# Designing a minibinder for biotin carboxyl carrier protein

The target is the biotin carboxyl carrier protein of acetyl-CoA carboxylase from Bacillota, possibly a single domain of it.

Target sequence: MGVTHEAPQPAKEGTLVLSPTVGVFYSAPSPDARPFVEVGDQVKKGDTLCIIEAMKLMNEIPAELDGTVAEICVGNGQVVEFNQPLFRIV

Starting binder: SIFSPREEIYAEIARLQVRQLLREMAAGVPKAEVRGHDAMYRGQFARLIAEEPISPELRALAERNFATIRRLLNQ

Co-folded model of the target and the binder:
């Protein structure tokens, strides 16, 4: 499909954490666990933010920098595509 | 849908993987990089088949996608 979905957007403060692959977004390590992070949480580089699962392969996504989670852009169980924003860290 | 709920997820992932590769080629991403991403996705599918049986319909979807990408990369 040759459709472009880009549109001018106001810049938001902070750094986006983008999905490194296509898969299913999980906010917690198991269905009954507390989420890895919530909006407002302070994170340090290396902290696990979520899991992206593709074809039974689990990818833990770490924070690449210290900061505060300003936004969680997707929902638990959502299929995400390559480079889709997952978090905004300020 | 001809897919089970679990296979619907695999099918959606496969569709989005192909979409990524097509968008990369259209955007002028070097073919060597696209081939690398394609190889990674084919490896994921090969692993899935090795770990569980999959429906003929899901296999056919994946194989059509791989053939399309390979054809375009050879142009």
């Amino acid at each position: 499909m040759g459709v472009t979905h880009e549109a001018p957007q106001p810049a938001k403060e902070g750094t986006l954490v983008l999905s490194p692959t296509v898969g299913v977004f999980y906010s917690a390590p198991s269905p009954d666990a507390r989420p890895f992070v919530e909006v407002g949480d302070q994170v340090k580089k290396g902290d696990t933010l979520c899991i992206i699962e593709a074809m039974k392969l689990m990818n833990e996504i770490p924070a690449e920098l210290d900061g505060t989670v300003a936004e969680i852009c997707v929902g638990n169980g959502q299929v995400v595509e390559f480079n889709q924003p997952l978090f905004r860290i300020v | 849908s001809i897919f089970s709920p679990r296979e619907e997820i695999y099918a959606e992932i496969a569709r989005l993987q192909v979409r990524q590769l097509l968008r990369e080629m259209a955007a002028g991403v070097p073919k060597a990089e696209v081939r690398g991403h394609d190889a990674m996705y084919r490896g994921q599918f090969a692993r899935l088949i090795a770990e569980e049986p999959i429906s003929p319909e899901l296999r056919a979807l994946a194989e059509r996608n791989f053939a399309t990408i390979r054809r375009l990369l050879n142009q």

Every structure and binding outcome here is a computational prediction, and none comes from an assay.

## M25L/A62P

Problem: The template, meaning the best design so far, is initially the starting binder. How does it respond to M25L in helix 1 and A62P in helix 3?

Solution: Predicted binding is far weaker, with no reliable pose. Neither original residue steadily touches the target, so contacts offer no explanation, although proline may disrupt helix 3.

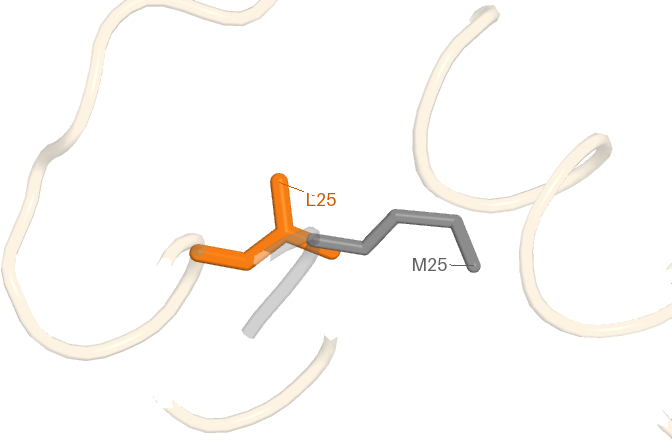
M25L has no target residue near enough to draw; close-ups show old side chains in gray, new ones in orange and target residues in blue. The close-ups each come from a single predicted structure, whose polar contacts are dashed; only those that persist from model to model count as bonds in the text.

## E12R/Q20M

Problem: What do E12R and Q20M, both in helix 1, do?

Solution: They are predicted to impair binding severely. In the template, E12 lies against target V79 and Q20 against target F82. The candidate cannot be placed confidently, leaving it unclear whether the charge reversal or the lost amide matters more.

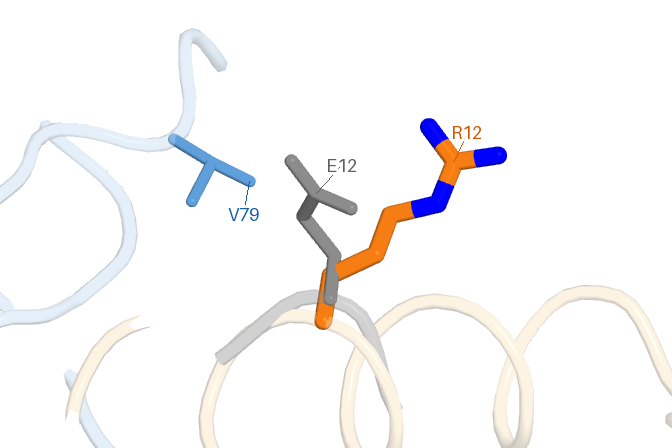
E12R near target V79, overlaid on the template's pose.

## A62F

Problem: What happens with A62F alone in helix 3?

Solution: The mutation is predicted to improve binding. Alanine makes no lasting contact, whereas phenylalanine reaches target M55, probably giving that flexible, nonpolar side chain more cover. Binder E51 also settles against target K56. This candidate becomes the template.

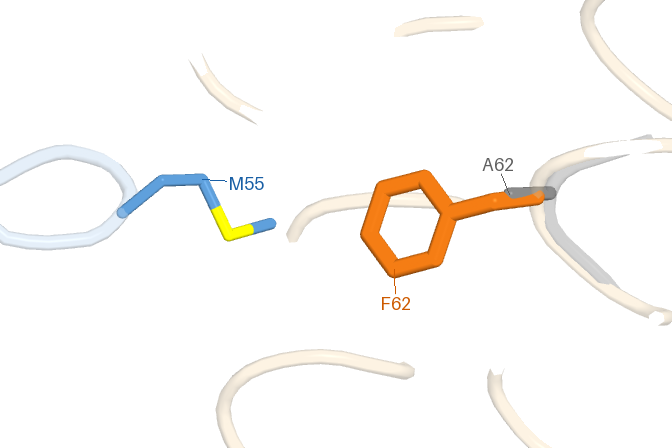
A62F beside target M55.

## I9V/R19N

Problem: How does helix 1 take I9V with R19N?

Solution: Predicted binding is weaker. Both isoleucine and valine only graze target V24 and V79. Asparagine, short and neutral, loses R19's salt bridge to target E81, which is the likelier cause. The template stays.

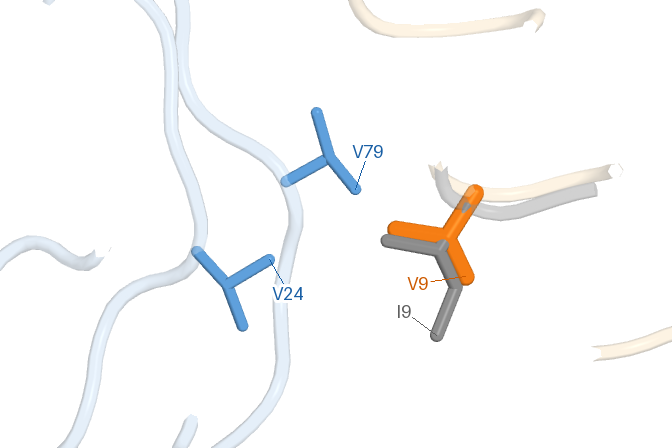
I9V near target V24 and V79.

## F45V/L48M

Problem: What follows from F45V and L48M in helix 2?

Solution: The pair is predicted to destabilize the complex greatly. Methionine keeps leucine's contacts with target M55 and K56, and V45 brushes M55, which F45 does not steadily touch. However, binder R47 leaves target L57 and binder E51 leaves K56. Removing the ring may unsettle the helix.

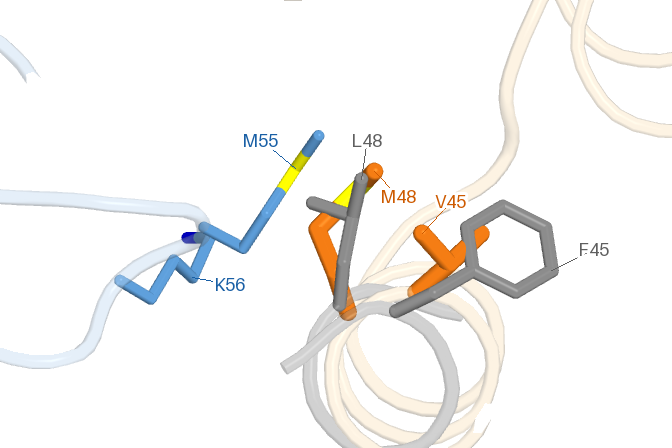
F45V/L48M with target M55 and K56.

## V18K/L48Y

Problem: Does V18K in helix 1, paired with L48Y in helix 2, change anything?

Solution: Predicted binding is stronger, and both mutations enter the template. Position 18 stays off the interface. Y48 still meets target M55 and K56, where a broad ring may suit their long side chains. Binder Q44 gains target L57 and F45 gains M55, while I13 loses M55 and E51 loses K56. Neither mutation is tested alone.

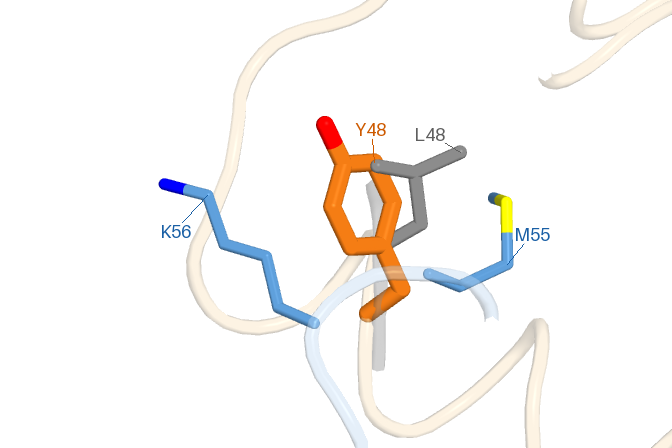
L48Y beside target M55 and K56.

## I13Q/F62Q

Problem: What if I13Q and F62Q place glutamines in helices 1 and 3?

Solution: Predicted binding becomes much weaker. Q13 retains target V22 and G23 and hydrogen-bonds to the M55 backbone, but loses A54. Q62 only skims M55. Binder Y10, H37 and Y41 gain contacts with target K56, F82 and V22, respectively, yet these apparently cannot replace the nonpolar packing.

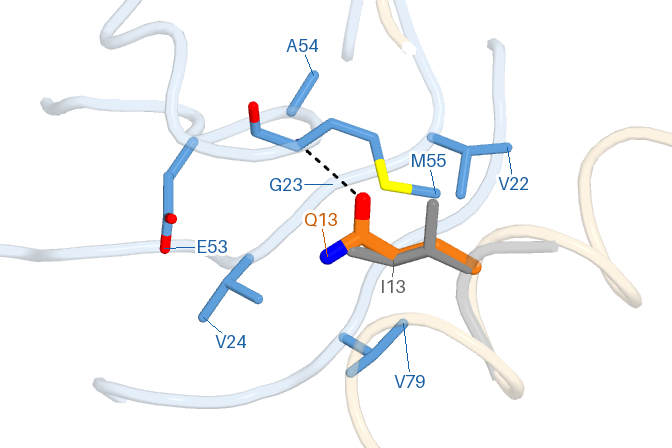
I13Q among target residues including V22, G23, A54 and M55.

## I49A/R64E

Problem: How do I49A in helix 2 and R64E in helix 3 fare?

Solution: They are predicted to stabilize the complex and are carried forward. Neither position holds a target contact before or after, but binder Y41 gains a hydrogen bond to target T21. The effect may be indirect, through the way the helices sit together.

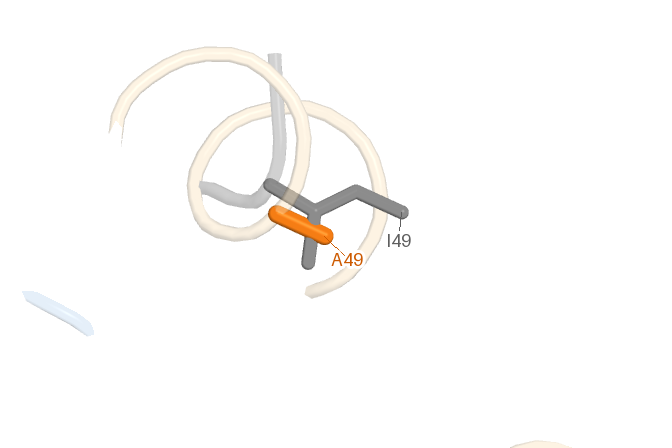
I49A, with no target residue near enough to draw.

## L16Y/R47G

Problem: What comes of L16Y in helix 1 with R47G in helix 2?

Solution: Predicted binding is far weaker, and the pose is uncertain. The template's L16 rests on target V22 and E81, and R47 on target L57. Tyrosine may crowd the first site, while glycine removes a side chain from the second and favors helices poorly.

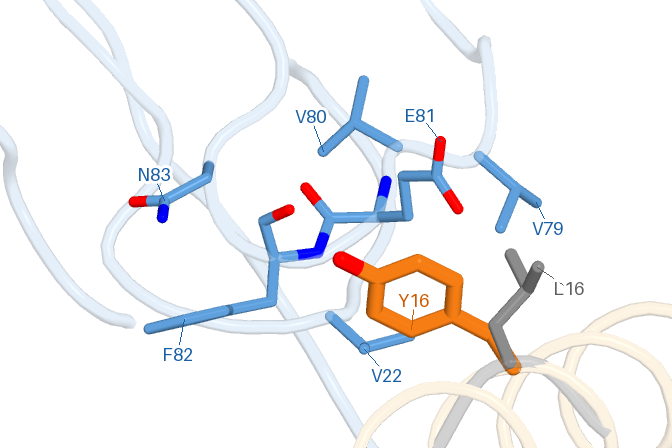
L16Y near target V22 and E81, overlaid on the template's pose.

## Y10E/E52Q

Problem: What is the effect of Y10E in helix 1 and E52Q in a loop?

Solution: Predicted binding is essentially unchanged, so the template stays. E10 touches target M55 as tyrosine does. Q52 still lies along target K56, replacing a salt bridge with a hydrogen bond. Binder F45 loses M55, but binder R6 no longer sits near the like-charged K56, so losses and gains may cancel.

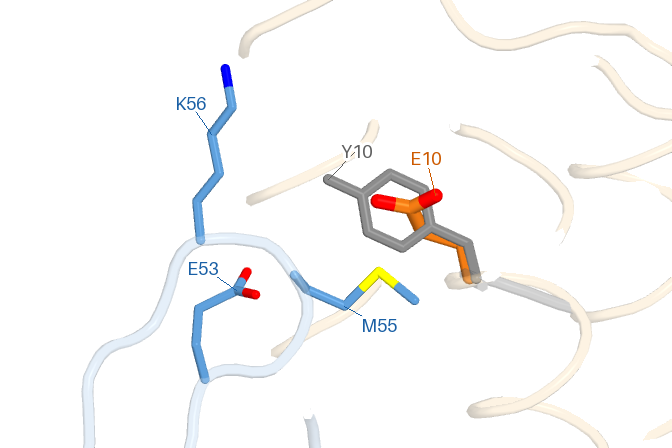
Y10E with target E53, M55 and K56.

## Q17V/R23E

Problem: How does the binder handle Q17V and R23E in helix 1?

Solution: The mutations are predicted to impair binding sharply. V17 keeps glutamine's contact with target V22, but E23 loses the salt bridge to target E81 and may repel it. Binder I13 also loses target G23 and A54. New packing and a backbone hydrogen bond from binder Y41 to V22 seem insufficient compensation.

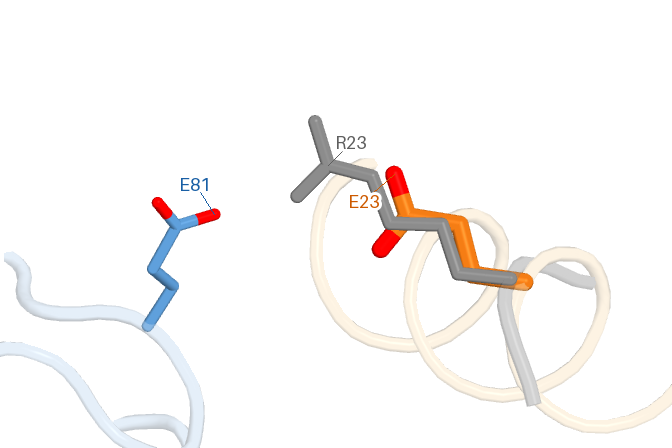
R23E with target E81.

## R19K

Problem: Does R19K in helix 1 make a difference?

Solution: Predicted binding holds about level, and the template keeps arginine. Lysine preserves the salt bridge to target E81, although binder R23 loses its own. Either positive side chain appears adequate at position 19.

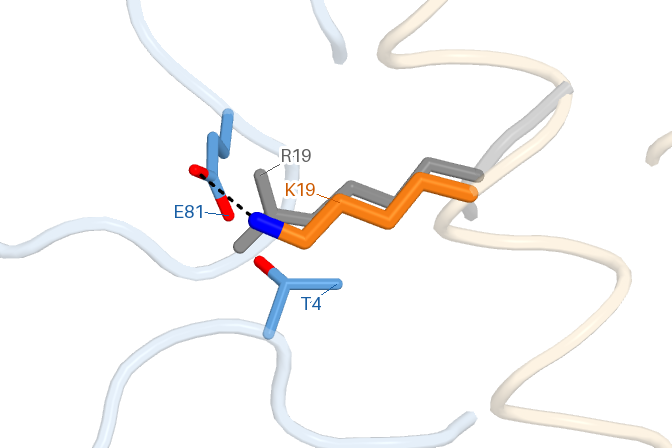
R19K with target T4 and E81.

## R19D/Y41Q

Problem: What about R19D in helix 1 with Y41Q in helix 2?

Solution: The candidate is predicted to destabilize the complex greatly. Aspartate forfeits the bridge to target E81, and glutamine loses the hydrogen bond to target T21. Binder F45 also leaves target M55, while R6 moves away from target K56. Losing two polar anchors plausibly explains the drop.

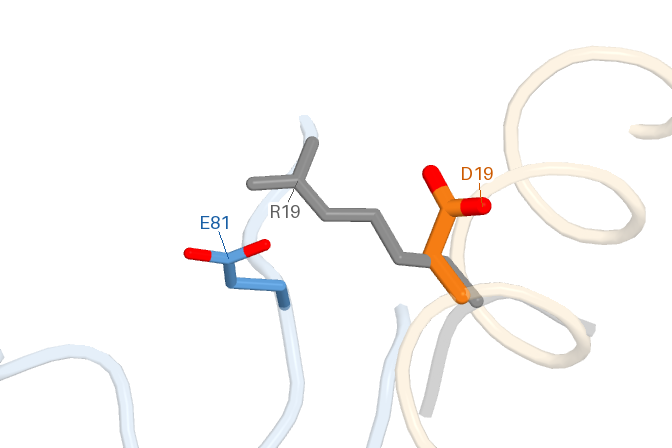
R19D with target E81.

## Y41K

Problem: What does Y41K do by itself in helix 2?

Solution: It is predicted to impair binding. Lysine loses the hydrogen bond to target T21 and finds no steady substitute, a cost even with binder R6 no longer near target K56. Tyrosine's rigid ring probably positions its hydroxyl in a way that neither lysine nor glutamine can mimic.

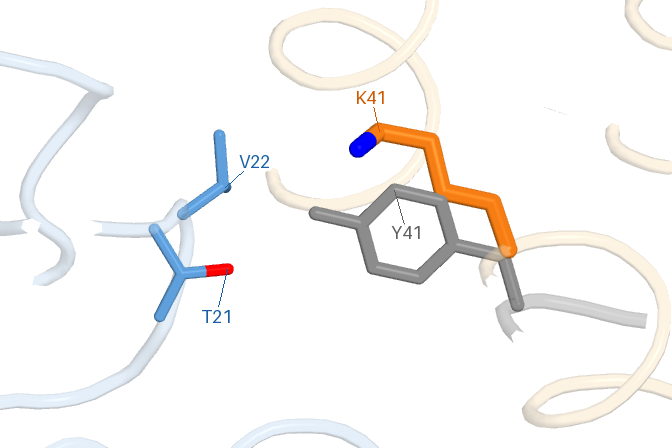
Y41K near target T21 and V22.

## R6N/Q20V

Problem: Where do R6N and Q20V, both in helix 1, lead?

Solution: Predicted binding is much weaker, with no dependable pose. Asparagine removes a positive charge near target K56, which seems harmless, while valine replaces the glutamine lying against target F82. Both candidates that change Q20 lose their pose, making it a suspect, though neither isolates it.

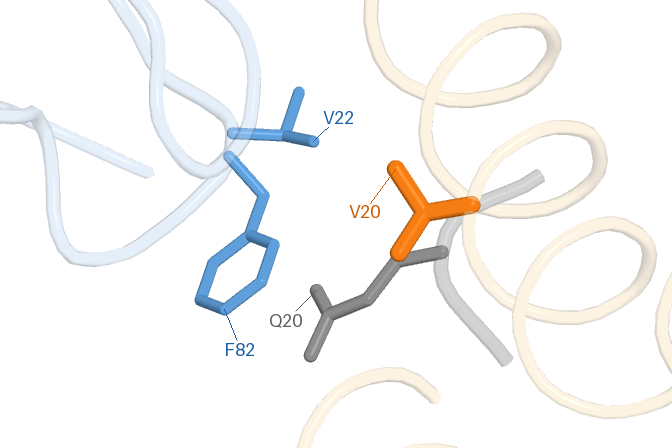
Q20V near target V22 and F82.

## R47K

Problem: How does R47K in helix 2 compare with the template?

Solution: Predicted binding barely changes, and the mutation is not adopted. Lysine rests on target L57 just as arginine does, suggesting that the hydrocarbon stem they share supplies the contact.

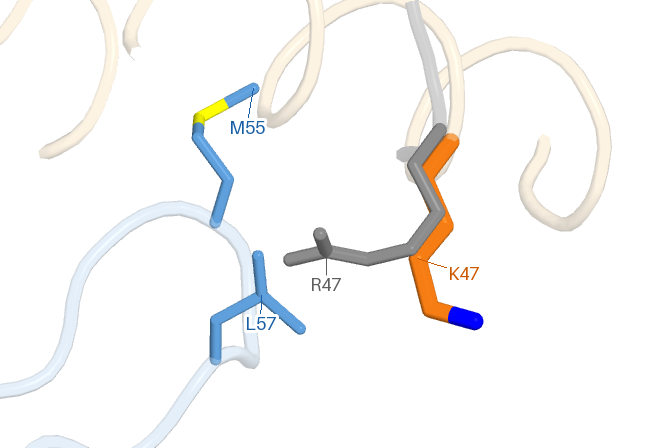
R47K with target M55 and L57.

## Q17N/E52F

Problem: What results from Q17N in helix 1 and E52F in a loop?

Solution: They are predicted to impair binding heavily. N17 still touches target V22, and F52 lies on target K56 without glutamate's salt bridge or the hydrogen bond glutamine can offer. Binder R6 gains a bridge to target E53, but I13 loses target A54 and Y41 loses target T21. Either mutation could be responsible.

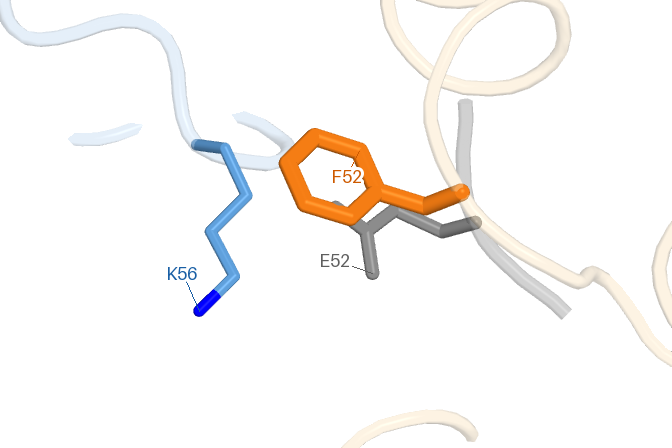
E52F beside target K56.

## What the target wants

The best design carries V18K/L48Y/I49A/A62F/R64E. Its predicted binding is far stronger than the starting binder's, and its interface is modelled with confidence.

Final binder: SIFSPREEIYAEIARLQKRQLLREMAAGVPKAEVRGHDAMYRGQFARYAAEEPISPELRALFEENFATIRRLLNQ

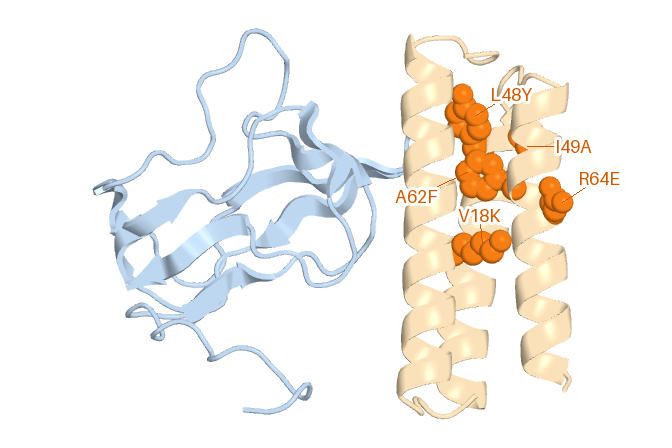
The final complex, with the target pale blue, the binder pale orange and the changed side chains as orange spheres.

The predictions favor nonpolar cover for target M55, supplied by binder F62 together with Y48 and F45. Along helix 1, they favor keeping I13 and L16 against target V22, and Q20 against target F82. E12 and Q17 also look worth keeping, although the evidence for all these helix 1 positions comes from paired mutations.

Around that packing, the predictions favor positive charge facing target E81, with arginine or lysine at binder position 19 and arginine at 23. Target T21 suits tyrosine at 41, target L57 a long side chain at 47, and target K56 a polar partner at 52. They argue against acidic residues facing E81, glutamine in place of the nonpolar contacts at 13 and 62, and proline or glycine at the helical positions tried.